# Changes to a minibinder against a Nudix hydrolase domain-containing protein

The target is a Nudix hydrolase domain-containing protein from Rhodospirillaceae.

Target sequence: MFEKNKALLQVAAIPFKYENDCLKILLLTTRKKRKWIVPKGWPVDGLSFNESAKKEAMEEAGVSGSISKAPIGDFIHNKTISRGQKTPCKVITYSLLVTDQLLDWDERKERSRRWCSISEAAERVSNQGLSKMLRIISDDPSILSRLTEK

Starting binder: MSIDEMLEEMFKKLEEILKKAKTPEELIDEMIDTIIYYFKQGDREFYEKFKKFAKKKIDELEKLDDSKDPLDKVYILILKNFIKDLLNDR

Predicted complex (target, then binder):
């Protein structure tokens, strides 16, 4: 069993939509510290990386749609492990073109969600690697949509 | 550079990473960076050929003794997940 490495790799989805030709990114808060992030979680046994990210987006943010076939980037999240040590966790990141948004979803009572411009999202997220990725996307927004087409 | 040449170059780098990696952290970090680099440059034909090429590489590794280095298991698992991403799943 590869338990140590379970904490080294996560998947994330950056949910996006076009609203009046304006591109918006969905952020949500963490449960305890209420910091802005994107839907993120562990790979799920039996699911692919992008399916796992899509599942987290539904559970955490109540959104669904078309997930990218390939990752659009990655970032490092420093995960606190036993004894207060931190280990870097690679977060493989996909884009999700949102087609449906629920008013009632699994984590609605525990998390807030907010549709932002890309530049606002880059300023709001606490993770510096994610902020950098969002700034790159702000310079080339086609990154979000390039890989979500069928 | 042709798609076949891109895949050969990509997997040469991945195999070098696997050979040199001392920890799962090192393997995962370098492997993911490499995969994403090539995936960003890929098109539909690249992704179709990647699936075939990666399955072949996985088969080669799995024919070796299954009691091998745990890093080989992580490497295979990562490749399998990217293959699954590209499958038309219903």
């Amino acid at each position: 069993m590869f338990e140590k490495n379970k904490a080294l790799l996560q998947v994330a989805a950056i949910p996006f939509k076009y609203e009046n030709d304006c591109l918006k990114i969905l952020l949500l808060t963490t449960r305890k510290k209420r910091k802005w992030i994107v839907p993120k979680g562990w790979p799920v046994d039996g699911l692919s990386f992008n399916e796992s990210a899509k599942k987290e987006a539904m559970e955490e943010a109540g959104v669904s749609g078309s997930i990218s076939k390939a990752p659009i980037g990655d970032f490092i999240h420093n995960k606190t492990i036993s004894r207060g040590q931190k280990t870097p966790c690679k977060v493989i990141t996909y884009s999700l073109l949102v087609t449906d948004q629920l008013l009632d979803w699994d984590e609605r009572k525990e998390r807030s969600r907010r549709w932002c411009s890309i530049s606002e999202a880059a300023e709001r997220v606490s993770n510096q690697g994610l902020s950098k990725m969002l700034r790159i996307i702000s310079d080339d927004p086609s990154i979000l949509s390039r890989l979500t087409e069928k | 550079m042709s798609i076949d040449e891109m895949l050969e170059e990509m997997f040469k780098k991945l195999e070098e990473i696997l050979k040199k990696a001392k920890t799962p952290e090192e393997l995962i970090d370098e492997m993911i960076d490499t995969i994403i680099y090539y995936f960003k440059q890929g098109d539909r034909e690249f992704y179709e050929k990647f699936k075939k090429f990666a399955k072949k590489k996985i088969d080669e590794l799995e024919k070796l003794d299954d009691s091998k280095d745990p890093l080989d298991k992580v490497y295979i698992l990562i490749l399998k997940n990217f293959i699954k991403d590209l499958l038309n799943d219903r």

All structures and binding effects here are computed rather than measured, and may be mistaken.

1. Against the target, D29E/F82Y/D85E makes for a far worse predicted binder than the starting design. In the starting binder, D29 forms a salt bridge with target K90, F82 rests against target F49, P71 and I92, and D85 hydrogen-bonds to target S48, Y94 and the backbone of F49 and N50. The variant cannot be placed reliably, suggesting that at least one of these sites is sensitive to even a slightly larger side chain.

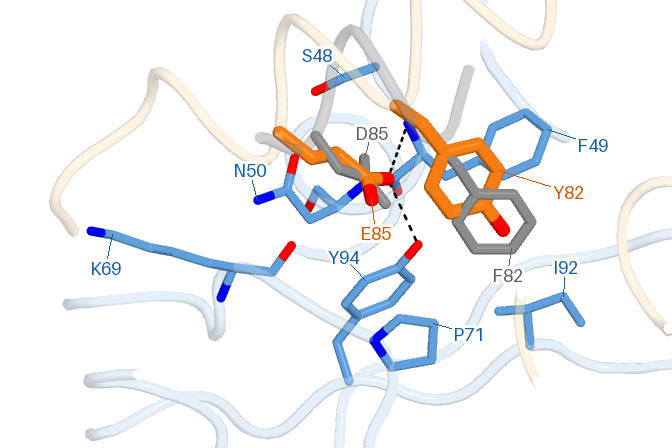
D85E and F82Y near target S48, F49, P71 and Y94, with old side chains gray, new ones orange and target residues blue. In every panel, a dashed line is a polar contact in that particular model; the description keeps to bonds found in a majority of the models.

2. Should F82M/D85K/L86K be adopted, the target is expected to be held far more weakly. No dependable binding mode emerges. Lysine cannot accept hydrogen bonds as binder D85 does, and replacing binder L86 puts a positive charge beside target K69. Either could hurt, as could losing the aromatic ring.

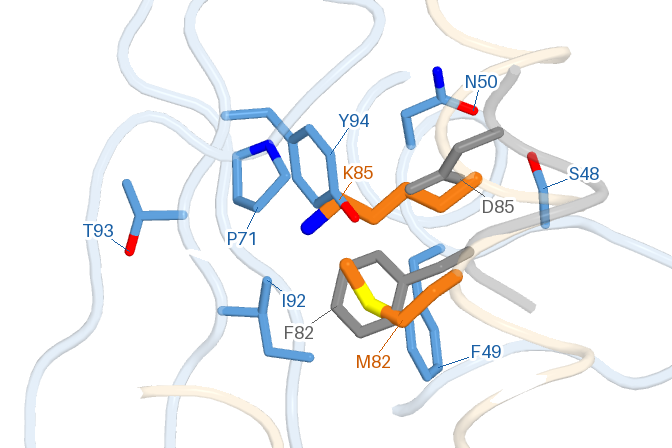
D85K and F82M, laid onto the earlier pose, near target S48, F49, I92 and Y94.

3. The effect of E25L/I36T on predicted binding, judged against the current lead, is a large reduction. Binder L25 keeps the contact with target L8 and adds P88. Binder I36 lies across target P71, G73 and D74, whereas T36 keeps G73, hydrogen-bonds to D74 and leaves P71. That lost packing may matter, but so may the missing glutamate.

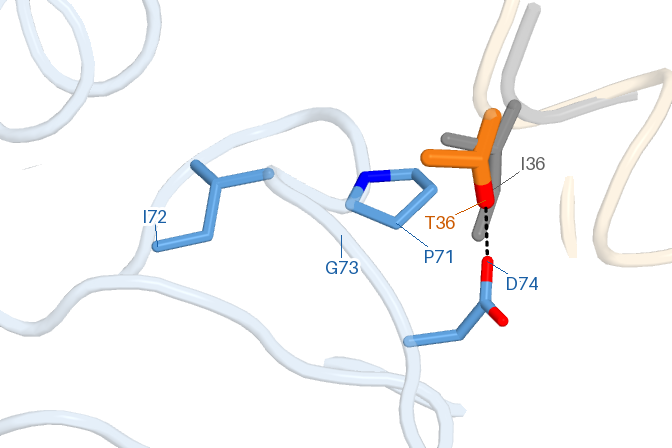
I36T beside target P71, G73 and D74.

4. If I28A/D29N goes ahead, the current lead is predicted to remain the better binder. The small alanine still touches target L8 but no longer reaches L9, and the neutral asparagine lies against target K90 without the salt bridge. Both losses plausibly contribute.

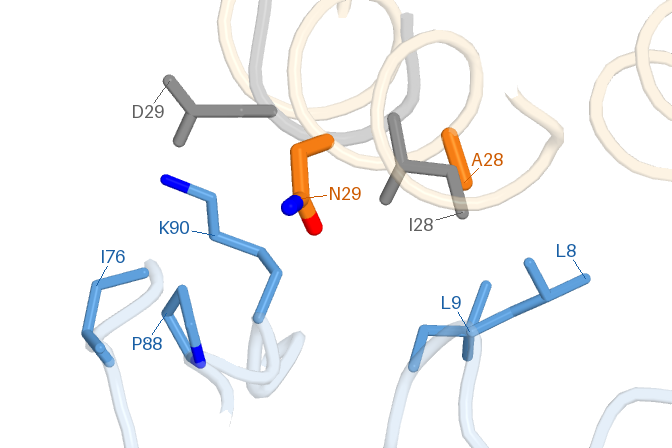
I28A and D29N near target L8, L9 and K90.

5. With F39L/R44E, the binder may well bind more avidly, by this prediction, and the variant becomes the current lead. Leucine preserves the phenylalanine's contact with target P71. Binder R44 has no steady partner, while E44 forms a salt bridge with target K69, and the backbone of binder K40 and G42 now hydrogen-bonds to target R146. Complementary charge and a smaller side chain may together help seat the end of helix 2.

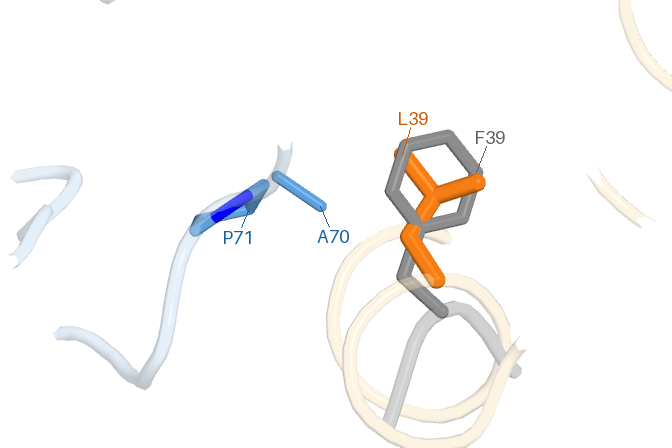
F39L beside target A70 and P71.

6. L39A/L77F makes for a much poorer modelled binder. Alanine gives up target P71 and only grazes A70, while binder position 77 moves from target F2 to F49. The backbone bonds to target R146 disappear, and binder F82 loses target I92, so the disturbance appears to spread beyond the changed sites.

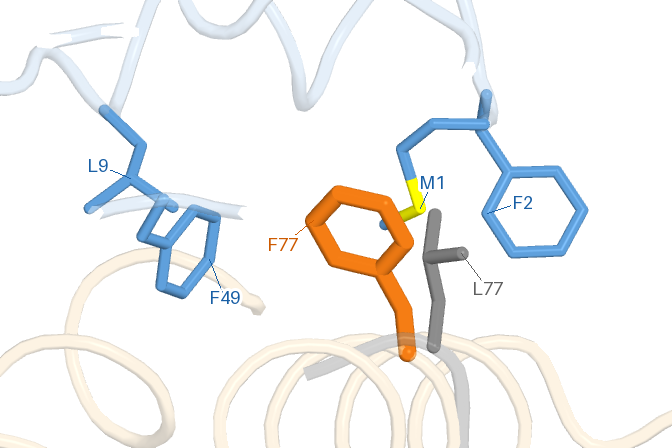
L77F among target M1, F2, L9 and F49.

7. Should P24H/E25M/D89Q be adopted, the predicted hold on the target will be far weaker. Binder H24, like the proline, merely brushes target N5, and M25 trades target L8 for P88. Binder Q89 touches target K69 but lacks the aspartate's salt bridge. The backbone bonds to target R146 go too, so several losses could be adding up.

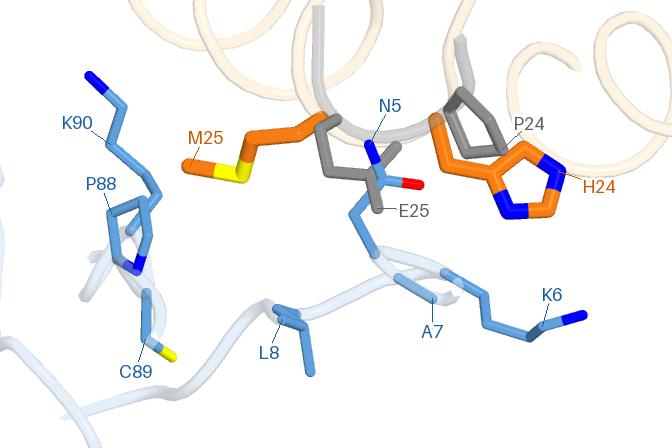
E25M and P24H near target N5, L8 and P88.

8. The effect of I28E/E44R on computed binding is a steep drop from the current lead, with no trustworthy placement. I28E puts a carboxylate where the binder meets hydrophobic target L8, and E44R removes the salt bridge to target K69. Since the starting binder docks with R44, I28E is the likelier cause, though it is not tested alone.

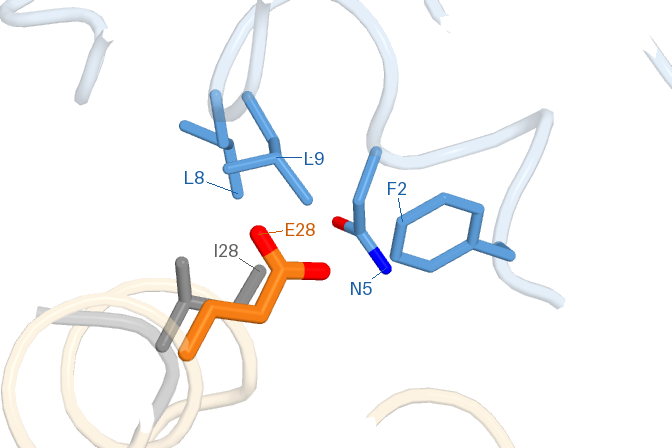
I28E, laid onto the earlier pose, near target F2, L8 and L9.

9. If M6K/D33S/I36T goes ahead, the current lead is predicted to be outperformed, so all three changes carry forward. Binder position 6 has no steady target contact before or after. Binder D33 pairs with target K90 but sits near the like-charged D74; serine hydrogen-bonds to that lysine and presumably relieves the repulsion. Binder I32 gains contact with target L9 and D74, and binder K40 with target I72. The new T36 gives up target D74 but, unlike in step 3, keeps P71 as well as G73, so its fit seems to depend on the surrounding residues.

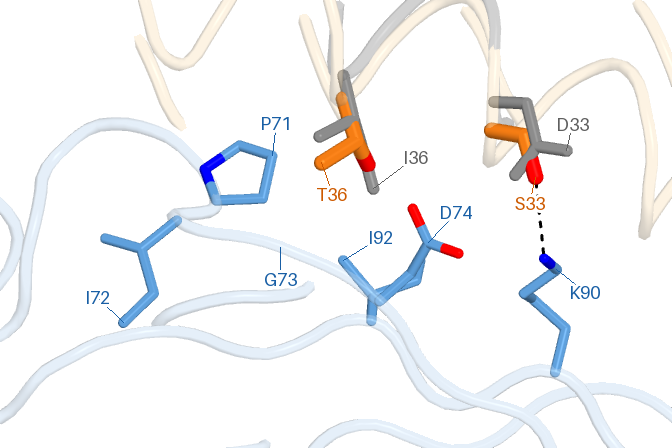
I36T and D33S near target P71, G73, D74 and K90.

10. With E25V/S33G/L86I, the binder is expected to bind far less avidly. In the current lead, E25 lies against target L8 and P88, and L86 against target K69. Glycine removes the hydroxyl that bonds to target K90, and all three replacements are poorer helix formers. The variant's position is too uncertain to tell which matters.

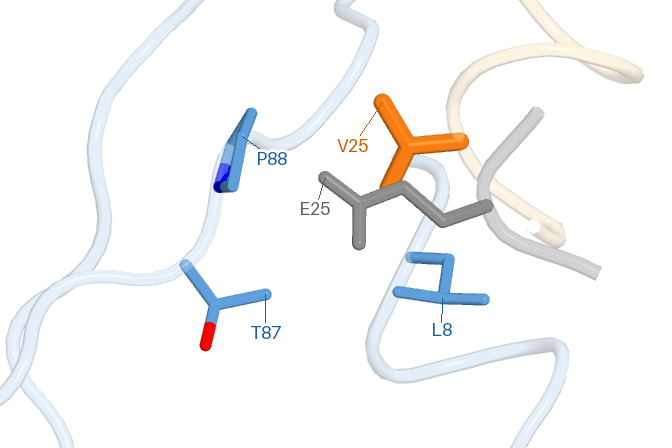
E25V beside target L8, T87 and P88.

11. Against the target, E25M/F82E makes for a far weaker predicted binder, with no convincing docked arrangement. Burying a charge among target F49, P71 and I92, where the binder's phenyl ring sits, is probably costly. The accompanying change beside target L8 and P88 may also contribute.

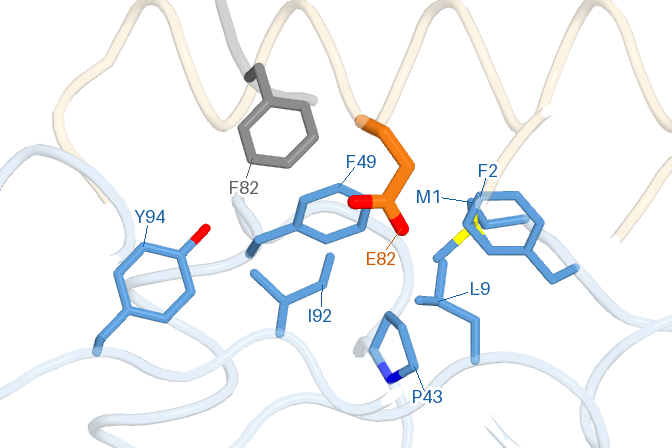
F82E, laid onto the earlier pose, near target F49, I92 and Y94.

12. Should D29E/I32V/D85E be adopted, the modelled grip on the target will be much looser. Valine shortens a side chain that spans target L9, D74, K90 and I92, while the glutamates may overreach the aspartates' partners, including target K90, S48 and Y94. No reliable complex is available to confirm this.

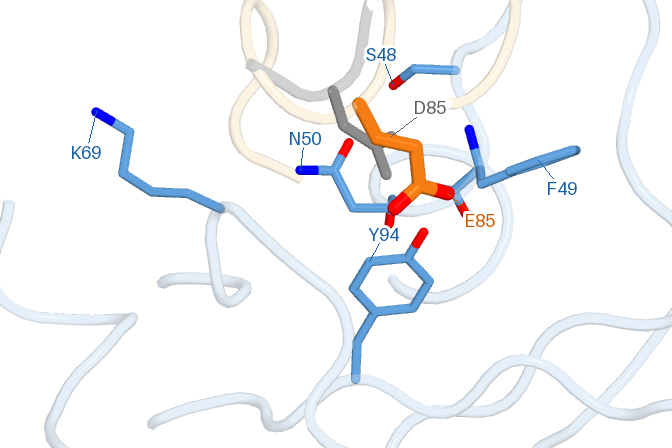
D85E, laid onto the earlier pose, near target S48, N50 and Y94.

13. The effect of D29E/F82Y/R90F on predicted binding is a large loss, and the binding mode is unresolved. Binder R90 has no steady target contact to lose. The other changes recur from step 1, now with binder D85 intact, which casts suspicion on the longer acid at target K90 or the added hydroxyl near target F49 and I92.

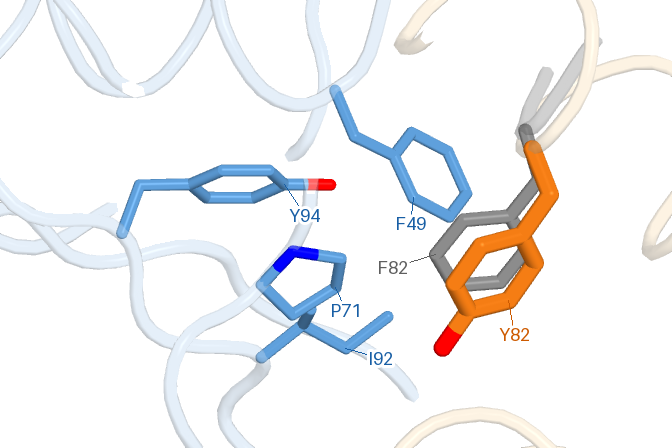
F82Y among target F49, P71, I92 and Y94.

14. If E25F/K40R goes ahead, the current lead will stay far ahead in computed binding. Binder F25 leaves target L8 for I76 while keeping P88, and binder R40 adds target I136 and I143. The binder shifts, however: its I28 and I32 come off the target's L8 and L9 patch, and its D29 approaches the like-charged target D74. The new contacts apparently do not repay that displacement.

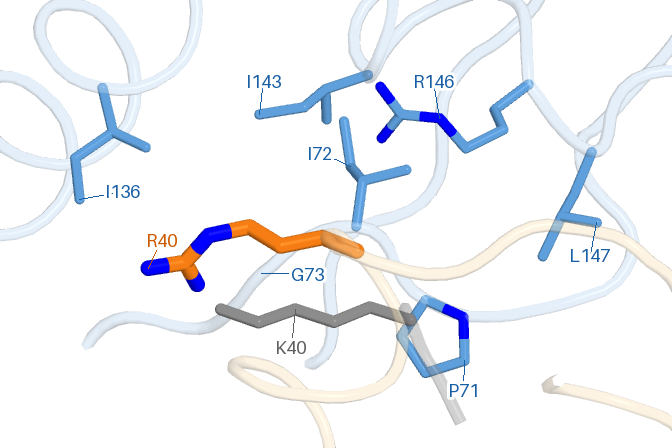
K40R near target I72, I136, I143 and R146.

15. With K40G/D85R, the prediction is for much less avid binding, without a credible placement. Glycine removes the side chain lying on target I72. Arginine is long and donates hydrogen bonds, so it probably cannot replace the aspartate beside the backbone of target F49 and N50.

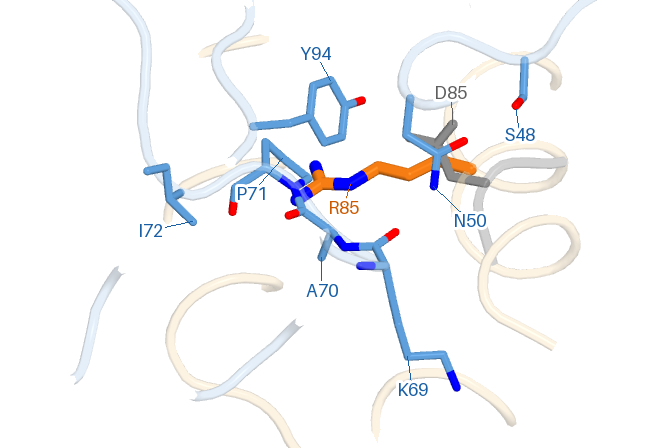
D85R, laid onto the earlier pose, near target S48, N50, K69 and Y94.

16. L77N/D85F makes for a far worse modelled binder, whose position on the target is uncertain. Asparagine puts a polar group where leucine meets target M1 and F2, and phenylalanine cannot reproduce the aspartate's hydrogen bonds around target S48 and Y94. Either mismatch could be responsible.

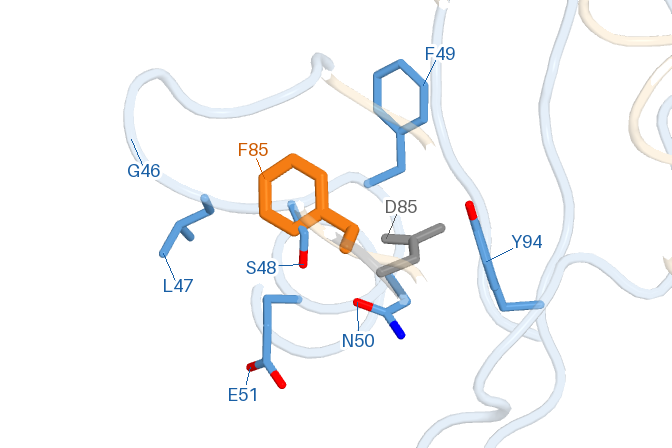
D85F, laid onto the earlier pose, near target S48, F49, N50 and Y94.

The best design overall comes from step 9 and carries M6K/D33S/I36T/F39L/R44E. Its interface is confidently modelled, and it is predicted to bind far better than the start.

Final sequence: MSIDEKLEEMFKKLEEILKKAKTPEELIDEMISTITYYLKQGDEEFYEKFKKFAKKKIDELEKLDDSKDPLDKVYILILKNFIKDLLNDR

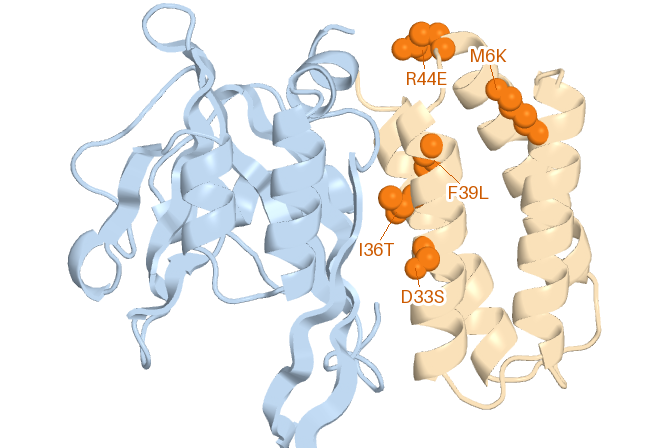
The final complex, with the target pale blue, the binder pale orange and side chains that differ from the start as orange spheres.

The predictions favor a hydrophobic face on binder helices 2 and 4, although changes always come in groups, so each position's preference is an inference. Binder I28 and I32 supply aliphatic bulk over target L8, L9 and I92, binder L39 covers target P71, and binder L77 meets target M1 and F2. Binder position 82 appears to want phenylalanine against target F49, P71 and I92.

Around that face, they favor closely fitted polar groups on the binder: aspartate at 85 for target S48, Y94 and the nearby backbone, aspartate at 29 for target K90, and glutamate at 44 for target K69. Near target D74, a neutral serine at binder 33 does well together with threonine at 36. The backbone of binder K40 and G42 is best kept within reach of target R146.

They argue against replacing binder F82 or D85, even conservatively, lengthening or neutralizing D29, shrinking or charging I28, and exchanging E25 for a hydrophobic residue. Added bulk looks unhelpful when it pulls the binder off the contacts it already has.